# Designing an antibody against ThiS

The target is the thiamine biosynthesis protein ThiS from Bifidobacteriaceae.

Target sequence: MQIVVNGEIVEAQDGLTVAQLIAQRYGSDAGLGIAVAIGDDVLSRAQWESAVICDGNQIEILSAVQGG

Starting antibody Fv, numbered sequentially along each chain: VH: QVQLVQSGGEVKKPGASVKVSCKASGYTFTNYGISWVRQAPGQGLEWMGWILPKSGKTNYEQKFQGRVTMTTDTSTGTAYMELRSLTSDDTAVYYCARPQFYLGNLILSGGMDVWGQGTTVTVSS VL: DIQLTQSPDSLAVSLGERATINCKSSQSLFDEYMDIYALAWYQQKPGQPPKLLIYWADKRESGVPDRFSGSGSGTDFTLTISSLQAEDVAVYYCQQGVSAPFTFGGGTKVDIK

Computed backbone of the complex, before any changes:
Amino acid sequence: MQIVVNGEIVEAQDGLTVAQLIAQRYGSDAGLGIAVAIGDDVLSRAQWESAVICDGNQIEILSAVQGG
Amino acid sequence: QVQLVQSGGEVKKPGASVKVSCKASGYTFTNYGISWVRQAPGQGLEWMGWILPKSGKTNYEQKFQGRVTMTTDTSTGTAYMELRSLTSDDTAVYYCARPQFYLGNLILSGGMDVWGQGTTVTVSS
Amino acid sequence: DIQLTQSPDSLAVSLGERATINCKSSQSLFDEYMDIYALAWYQQKPGQPPKLLIYWADKRESGVPDRFSGSGSGTDFTLTISSLQAEDVAVYYCQQGVSAPFTFGGGTKVDIK
């Protein structure tokens, strides 16, 4: 499926969860200071494992650790 | 280099309105929110509300609901706060400030890392 | 609304000694979106806007001297100045960032004894 992550078009596997996307980008032990929105909806950390990403989703990831 | 520069102080009569401007420079205006905070003489800090320049979405503290309007002009990188029906209790220094983080339609937890110099509004008869 | 109570209201500390300021919230400041405690500390000197010192309870803002540190979790938070300097005379405020309205504590005035 095709999704948009921080304005970039990304090919992703069907059934990808937000937790899996974050693990792929920041490591499976990715820590504090990461927030994720799908469209205008900011997800709580508890929702990451159950939030399935759909084709055409617009995803924004904020990571204060990478902001320096 | 990142800064918020506010309009000059104003003296108003009860019942009037005031509109304070806050010009941003040194950063991408639509990547951050703008909060407004006031401080009455000798008193602490009072959060008034925020605006997201990208969407125009606002969130006002309940006591200001109906009296405050926050807007932005993204072409000039300027935020505005208008407070109507002024009373002497509105005499304060008004600050704009930039929250460190926002995502989607929310200001995320953090501090306000850039502050305007403040605008003194005096309401007297 | 989340209320923040700072203590003490004022504090006099000898130069080079430790100053400790407390902030207690009416409810947990855990931020479920970022898994952090959403508590910030500000310094304000007369005639100046507030200056951010600490965010997320214990993260020092860039350019802030390392004598300033924050700690705490849940509802109880502390700002510590490990060795008070003359330029640290100011009023200090905590602020919660969990939910609007983003309320401030009442402030703690720090003076030299």
């Amino acid at each position: 499926m095709q999704i948009v992550v921080n304005g970039e078009i990304v090919e992703a596997q069907d059934g990808l969860t937000v937790a899996q996307l974050i693990a792929q980008r920041y490591g499976s032990d990715a820590g504090l200071g990461i927030a994720v929105a799908i469209g205008d909806d900011v997800l709580s950390r508890a929702q990451w494992e159950s939030a399935v990403i759909c084709d055409g989703n617009q995803i924004e990831i904020l990571s204060a650790v990478q902001g320096g | 280099q990142v800064q918020l520069v506010q309009s000059g102080g104003e003296v108003k009569k009860p019942g009037a309105s005031v509109k304070v401007s806050c010009k941003a420079s040194g950063y991408t205006f639509t990547n951050y929110g703008i909060s407004w905070v006031r401080q009455a003489p000798g008193q602490g800090l009072e959060w008034m509300g925020w605006i997201l320049p990208k969407s125009g979405k606002t969130n006002y503290e309940q006591k200001f609901q109906g009296r405050v309007t926050m807007t932005t002009d993204t072409s000039t990188g300027t935020a505005y706060m208008e407070l109507r029906s002024l009373t002497s209790d509105d005499t304060a220094v008004y600050y704009c400030a930039r929250p460190q983080f926002y995502l989607g339609n929310l200001i995320l937890s953090g501090g306000m890392d850039v502050w305007g110099q403040g605008t003194t509004v005096t309401v007297s008869s | 609304d989340i209320q923040l109570t700072q203590s003490p209201d004022s504090l006099a500390v000898s130069l080079g000694e430790r100053a400790t300021i407390n902030c207690k919230s009416s409810q947990s400041l855990f931020d479920e979106y970022m898994d952090i405690y959403a508590l910030a500390w500000y310094q304000q000197k007369p005639g100046q806007p507030p200056k951010l010192l600490i965010y997320w309870a214990d993260k020092r803002e860039s350019g802030v001297p390392d004598r300033f540190s924050g700690s705490g979790s849940g509802t109880d938070f502390t700002l510590t100045i490990s060795s008070l300097q003359a330029e640290d005379v100011a009023v200090y405020y905590c602020q919660q960032g969990v939910s609007a309205p983003f309320t401030f504590g009442g402030g703690t005035k720090v003076d030299i004894k």

Every structure and binding outcome here is a computed prediction, with no measured affinity behind it.

## Variant 1

Q: Is the variant with heavy L108S and light E32Y predicted to be the better binder?

A: No, it is predicted to be worse. Heavy Leu108, in CDR-H3, originally grazes target Ala35, Val42 and Leu62. Light Glu32, in CDR-L1, rests against target Ser44 and shares a backbone hydrogen bond with Arg45. Serine may suit that hydrophobic patch poorly, but the variant cannot be placed reliably. The starting antibody remains the working design.

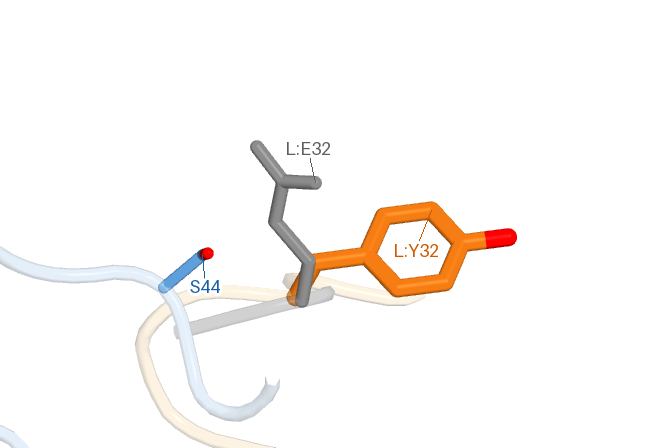
Light E32Y beside target Ser44, with the old side chain gray, the new one orange and target residues blue. Here and below, any dashes link polar atoms that lie close in one sampled model; the text goes by what most predictions agree on, which may be fewer bonds.

## Variant 2

Q: How is the predicted thermodynamic favourability of binding affected by heavy L108W and light E32D?

A: It goes down. Tryptophan adds bulk beside target Ala35, Val42 and Leu62, while aspartate shortens the acidic side chain next to Ser44. The new binding geometry is uncertain, so crowding is only a possibility. Neither mutation is kept.

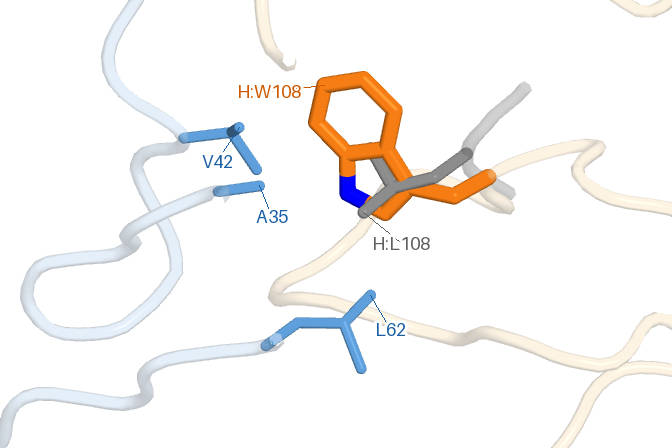
Heavy L108W with target Ala35, Val42 and Leu62.

## Variant 3

Q: Do heavy F101Y, Y102F and L103F give better predicted affinity than the working design has?

A: No, poorer affinity. Heavy Phe101 lies against target Leu62 and Ala64, and heavy Tyr102 has no lasting contact. Heavy Leu103 nestles among target strand residues Ala35, Val36, Ala37, Glu60 and Leu62, plus loop residue Val42. A rigid ring may fit there less well than a branched aliphatic chain, though no dependable model confirms it. All three are dropped.

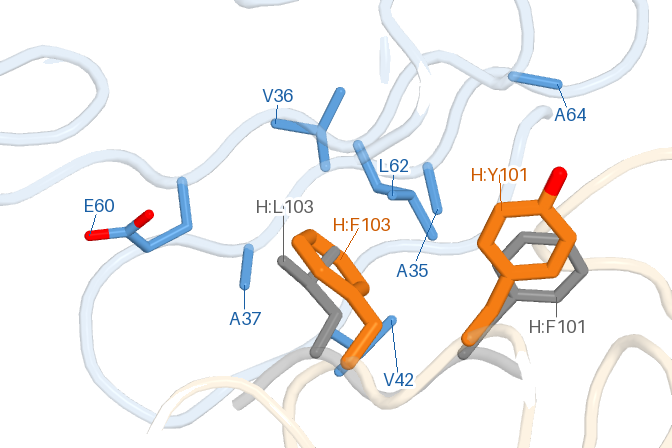
Heavy L103F and F101Y with target Ala35, Val36, Ala37, Val42, Glu60, Leu62 and Ala64.

## Variant 4

Q: Is the variant with light I36V and S99G predicted to bind better?

A: Yes, it is predicted to be better. Light Ile36 leans on target Leu32, which the shorter valine only brushes. Light position 99, in CDR-L3, has no stable target contact as serine or glycine. The contacts do not explain the gain. Both mutations enter the working design.

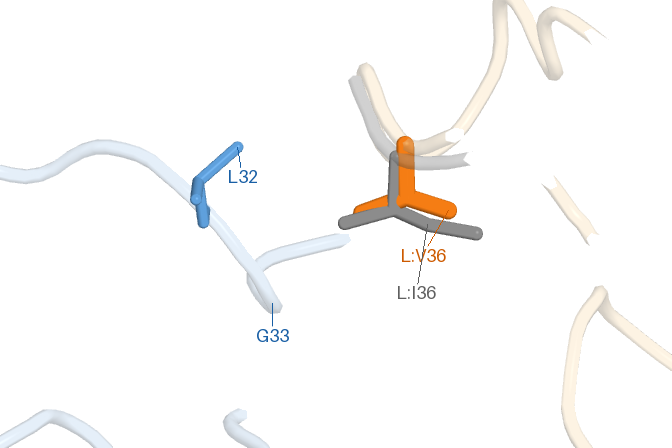
Light I36V with target Leu32 and Gly33.

## Variant 5

Q: What do heavy F101W and N105K do to the computed favourability of binding?

A: It falls. Tryptophan enlarges the ring that meets target Leu62 and Ala64, and lysine replaces an asparagine hydrogen-bonded to target Asp40. Lysine could in principle pair with that acid, but no trustworthy arrangement emerges to show it. The working design stands.

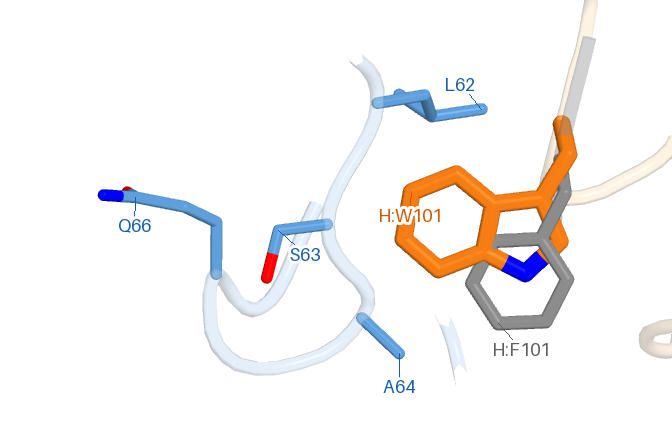
Heavy F101W with target Leu62, Ser63, Ala64 and Gln66.

## Variant 6

Q: Is affinity expected to improve with heavy N105Q and light E32L and Y33V?

A: No, it is expected to be far poorer. Light Tyr33 spans target Val42, Leu43 and Ser44, a stretch of loop that valine is probably too small to cover. The other mutations alter the residues meeting target Asp40 and Ser44. With the pose unresolved, the cause stays open, and all three are discarded.

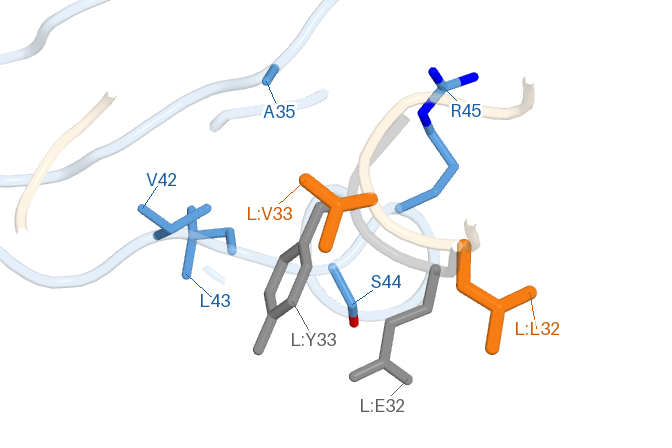
Light Y33V and E32L with target Ala35, Val42, Leu43, Ser44 and Arg45.

## Variant 7

Q: Do heavy F101Y and G104Y make a better binder in the predictions?

A: No, a far worse one. The first adds a hydroxyl to the ring beside target Leu62 and Ala64. The second puts a large ring where glycine just skims target Asp40 and Val42. That bulk may crowd the interface or reshape CDR-H3, but the modelled placement is too uncertain to tell. Neither is carried forward.

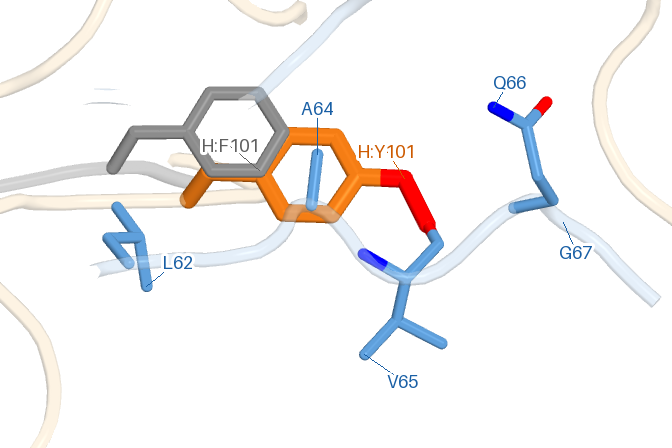
Heavy F101Y with target Leu62, Ala64, Val65, Gln66 and Gly67.

## Variant 8

Q: How does the predicted favourability of binding respond to heavy G104A and S109G with light E32K?

A: It rises sharply. Heavy Ala104 now sits against target Asp40, while heavy Asn105 loses its close contact there. Light Lys32 keeps the Ser44 contact and the backbone hydrogen bond to target Arg45 despite the reversed charge. Heavy position 109 has no steady partner before or after.

Alanine may fill a small gap and stiffen the loop, and lysine may suit a target that is acidic overall, but their contributions cannot be separated. All three mutations join the working design.

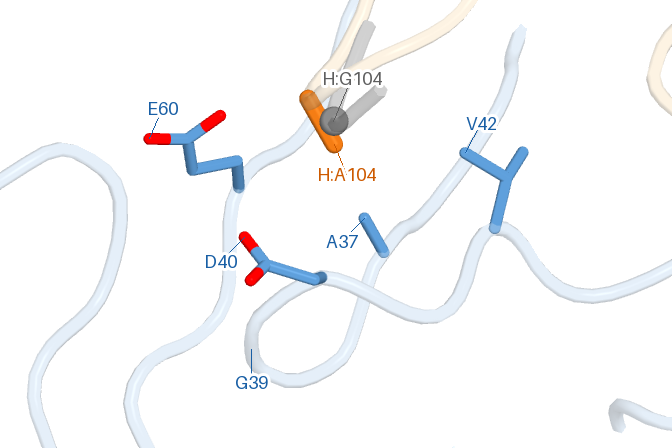
Heavy G104A with target Ala37, Gly39, Asp40, Val42 and Glu60.

## Variant 9

Q: Do heavy Y102L and light Y33G and D35E raise the predicted affinity?

A: No, it is far poorer. Heavy Tyr102 only grazes target Leu62, and light Asp35 lies against target Arg45, where glutamate keeps the charge but lengthens the side chain. Glycine removes the light Tyr33 ring from target Val42, Leu43 and Ser44. No convincing complex is obtained, though a second large loss involving Tyr33 suggests the ring matters. The mutations are set aside.

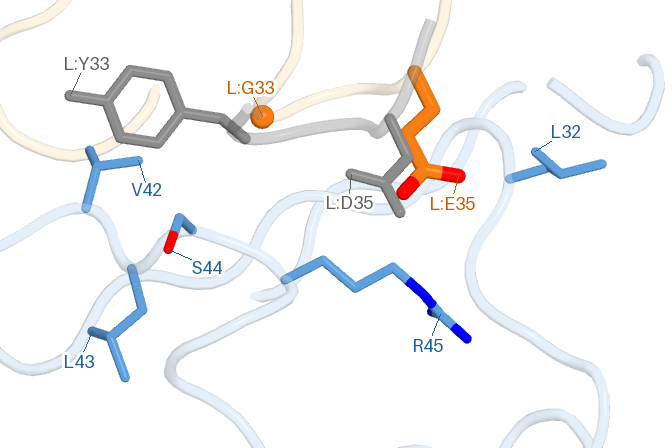
Light Y33G and D35E with target Leu32, Val42, Leu43, Ser44 and Arg45.

## Variant 10

Q: Is the variant with heavy F101Y and L103I and light G99S predicted to be the better binder?

A: No, it is predicted to be comparable. Heavy Tyr101 retains target Leu62 and Ala64. Heavy Ile103 keeps leucine's strand contacts and reaches target Val42, which leucine misses in the working design. Heavy Ala104 gains a backbone hydrogen bond to target Glu60, and restored light Ser99 makes no steady contact.

These conservative mutations appear tolerated together, which hints that F101Y was not the main problem in variants 3 and 7. The working design is unchanged.

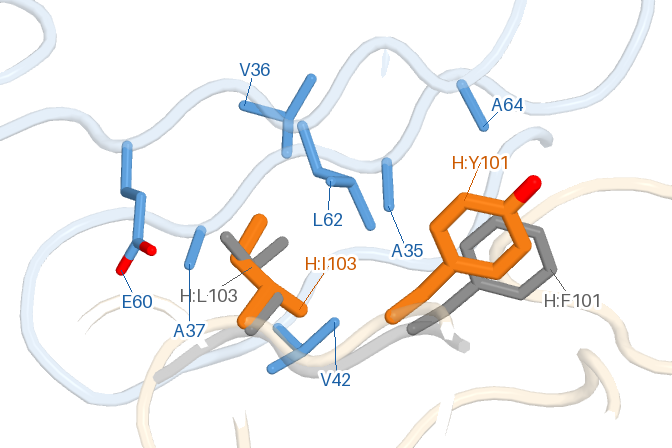
Heavy L103I and F101Y with target Ala35, Val36, Ala37, Val42, Glu60, Leu62 and Ala64.

## Variant 11

Q: How is the modelled favourability of binding affected by heavy L108Y and light D35W and W56M?

A: It drops steeply. Heavy Tyr108 presses on target Val42. Light Trp35 touches target Leu32 and Arg45 but offers the arginine no opposite charge. In CDR-L2, light Met56 keeps target Ala64 and loses Gly33, which the flat tryptophan covered.

Elsewhere, heavy Leu103, heavy Ala104 and light Met34 gain contacts with target Val42, Glu60 and Leu62 respectively. These evidently fail to compensate, perhaps for the lost acid or ring. None of the mutations is kept.

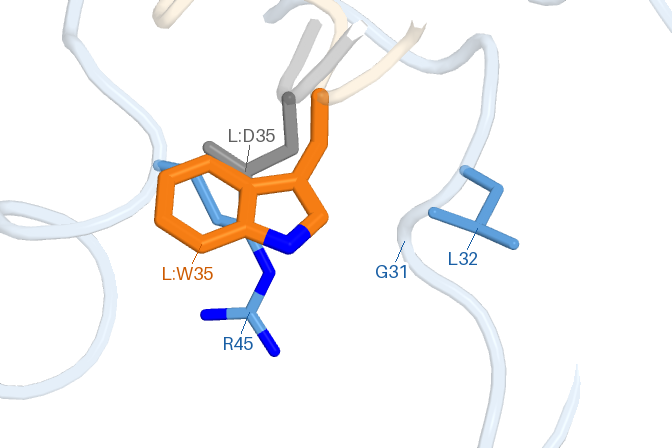
Light D35W with target Gly31, Leu32 and Arg45.

## Variant 12

Q: Do heavy L106M and light F30Y give better predicted affinity than the working design has?

A: Yes, better affinity. Heavy Met106 meets target Val42 as leucine did, and light position 30 has no persistent contact with either ring. Heavy Leu103 regains target Val42, and light Met34 reaches Leu62. Flexible methionine may let the hydrophobic surfaces settle together, although both added contacts also appear in variant 11 and cannot alone explain the gain. Both mutations are adopted.

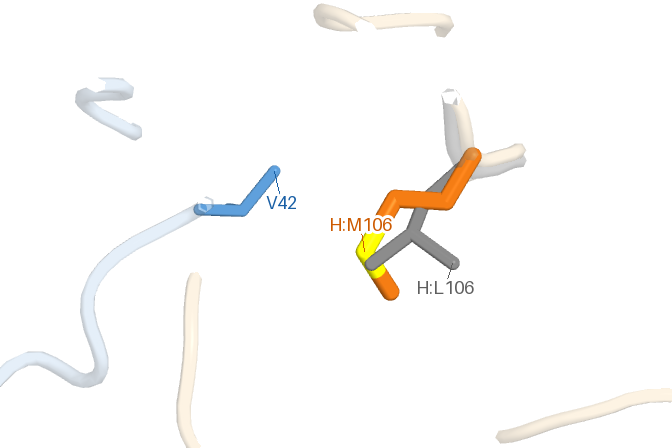
Heavy L106M with target Val42.

## Variant 13

Q: Are heavy L108V and light V36A predicted to make a better binder?

A: No, a far worse one. Heavy Val108 settles against target Leu62, in place of leucine's glancing contacts with Ala35, Val42 and Leu62. Light Ala36 loses valine's slight contact with target Leu32 and Gly33, and light Trp56 also loses Gly33.

Light Met34 gains target Ala35 and Ala64, and heavy Ala104 gains a backbone hydrogen bond to Glu60. The shortened side chains may nevertheless give the binding loops too little support. The working design stays.

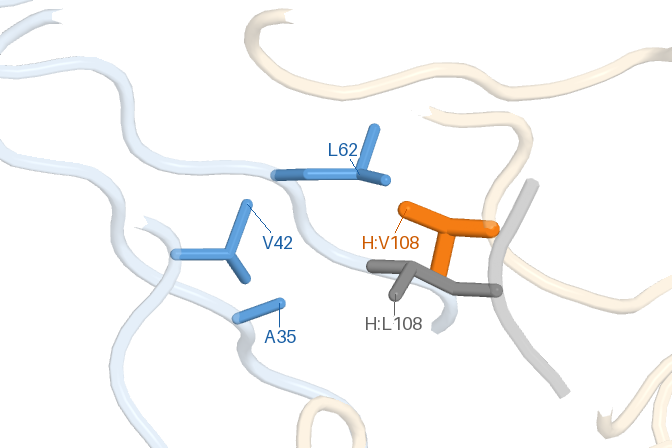
Heavy L108V with target Ala35, Val42 and Leu62.

## Variant 14

Q: What happens to the computed favourability of binding with heavy L52I and light G97S?

A: It is essentially unaffected. Neither position, in CDR-H2 and CDR-L3 respectively, engages the target steadily before or after, which probably explains the tolerance. Heavy Leu103 slips off target Val42 at no evident cost. The mutations are not retained.

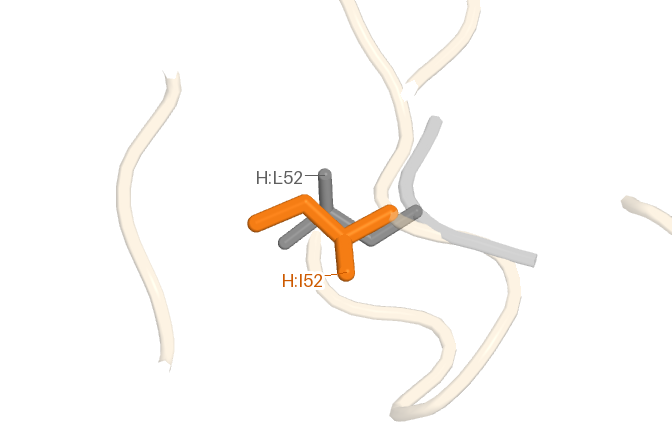
Heavy L52I, with no target residue near enough to draw.

## Variant 15

Q: Do heavy P99N and I107V improve the expected affinity?

A: No, it is about equal. Both positions lie in CDR-H3 but lack stable target contacts in either form, and heavy Leu103 again loses target Val42. The loop seems to accept even the removal of a proline here. The working design is kept.

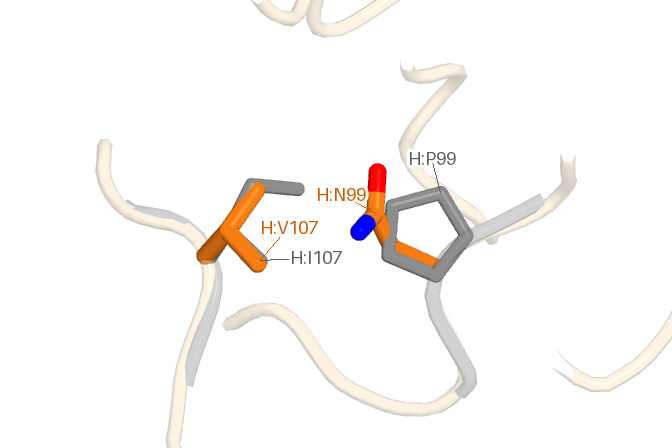
Heavy P99N and I107V, with no target residue near enough to draw.

## Variant 16

Q: Is the variant with heavy A104M and N105L predicted to bind better?

A: No, it is predicted to be far worse. Heavy Met104 extends beyond target Asp40 to Ala37, Val42 and Glu60, while heavy Leu105 loses asparagine's faint contacts with Asp40 and Val42. Light Met34 loses target Leu62, and the salt bridge from light Asp35 to target Arg45 breaks. A long nonpolar side chain beside two acids may be unfavourable and may shift the whole binder. Both mutations are dropped.

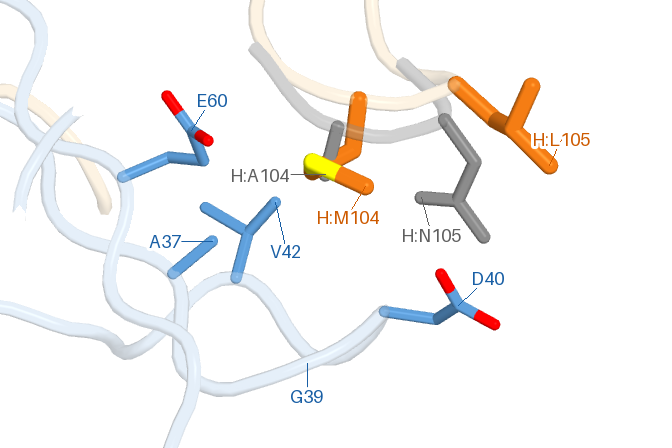
Heavy A104M and N105L with target Ala37, Gly39, Asp40, Val42 and Glu60.

## What the predictions favour

The best design is variant 12, which carries heavy G104A, L106M and S109G and light F30Y, E32K, I36V and S99G. Its interface is modelled with confidence, and it is predicted to bind far better than the start.

Its sequence: VH: QVQLVQSGGEVKKPGASVKVSCKASGYTFTNYGISWVRQAPGQGLEWMGWILPKSGKTNYEQKFQGRVTMTTDTSTGTAYMELRSLTSDDTAVYYCARPQFYLANMILGGGMDVWGQGTTVTVSS VL: DIQLTQSPDSLAVSLGERATINCKSSQSLYDKYMDVYALAWYQQKPGQPPKLLIYWADKRESGVPDRFSGSGSGTDFTLTISSLQAEDVAVYYCQQGVGAPFTFGGGTKVDIK

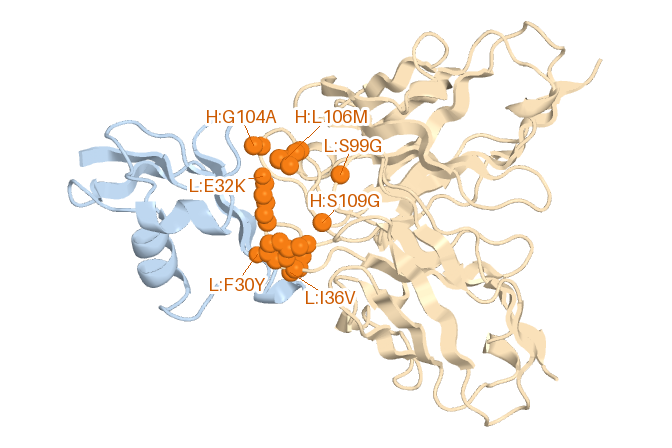
The final complex, with the target pale blue, the binder pale orange and side chains that differ from the start as orange spheres.

On the target's strands and neighbouring Val42, the predictions favour hydrophobic side chains from CDR-H3: leucine or isoleucine at heavy 103, phenylalanine or tyrosine at heavy 101 over Leu62 and Ala64, and methionine at heavy 106. Beside target Asp40, they favour a small alanine at heavy 104.

On the target's loops and helical Arg45, they favour light Tyr33 across Val42 to Ser44, light Trp56 over Gly33 and Ala64, and light Asp35 as the arginine's salt-bridge partner. Light Lys32 and Met34 hydrogen-bond through the backbone to target Arg45, and Met34 also to Gly33.

The changes to avoid are large residues at heavy 104, replacement of heavy Asn105 or Leu108, and loss of light Tyr33, Asp35 or Trp56. Each was tried only alongside other mutations, so these cautions are inferences. Extra contacts alone do not secure better predicted binding to this target.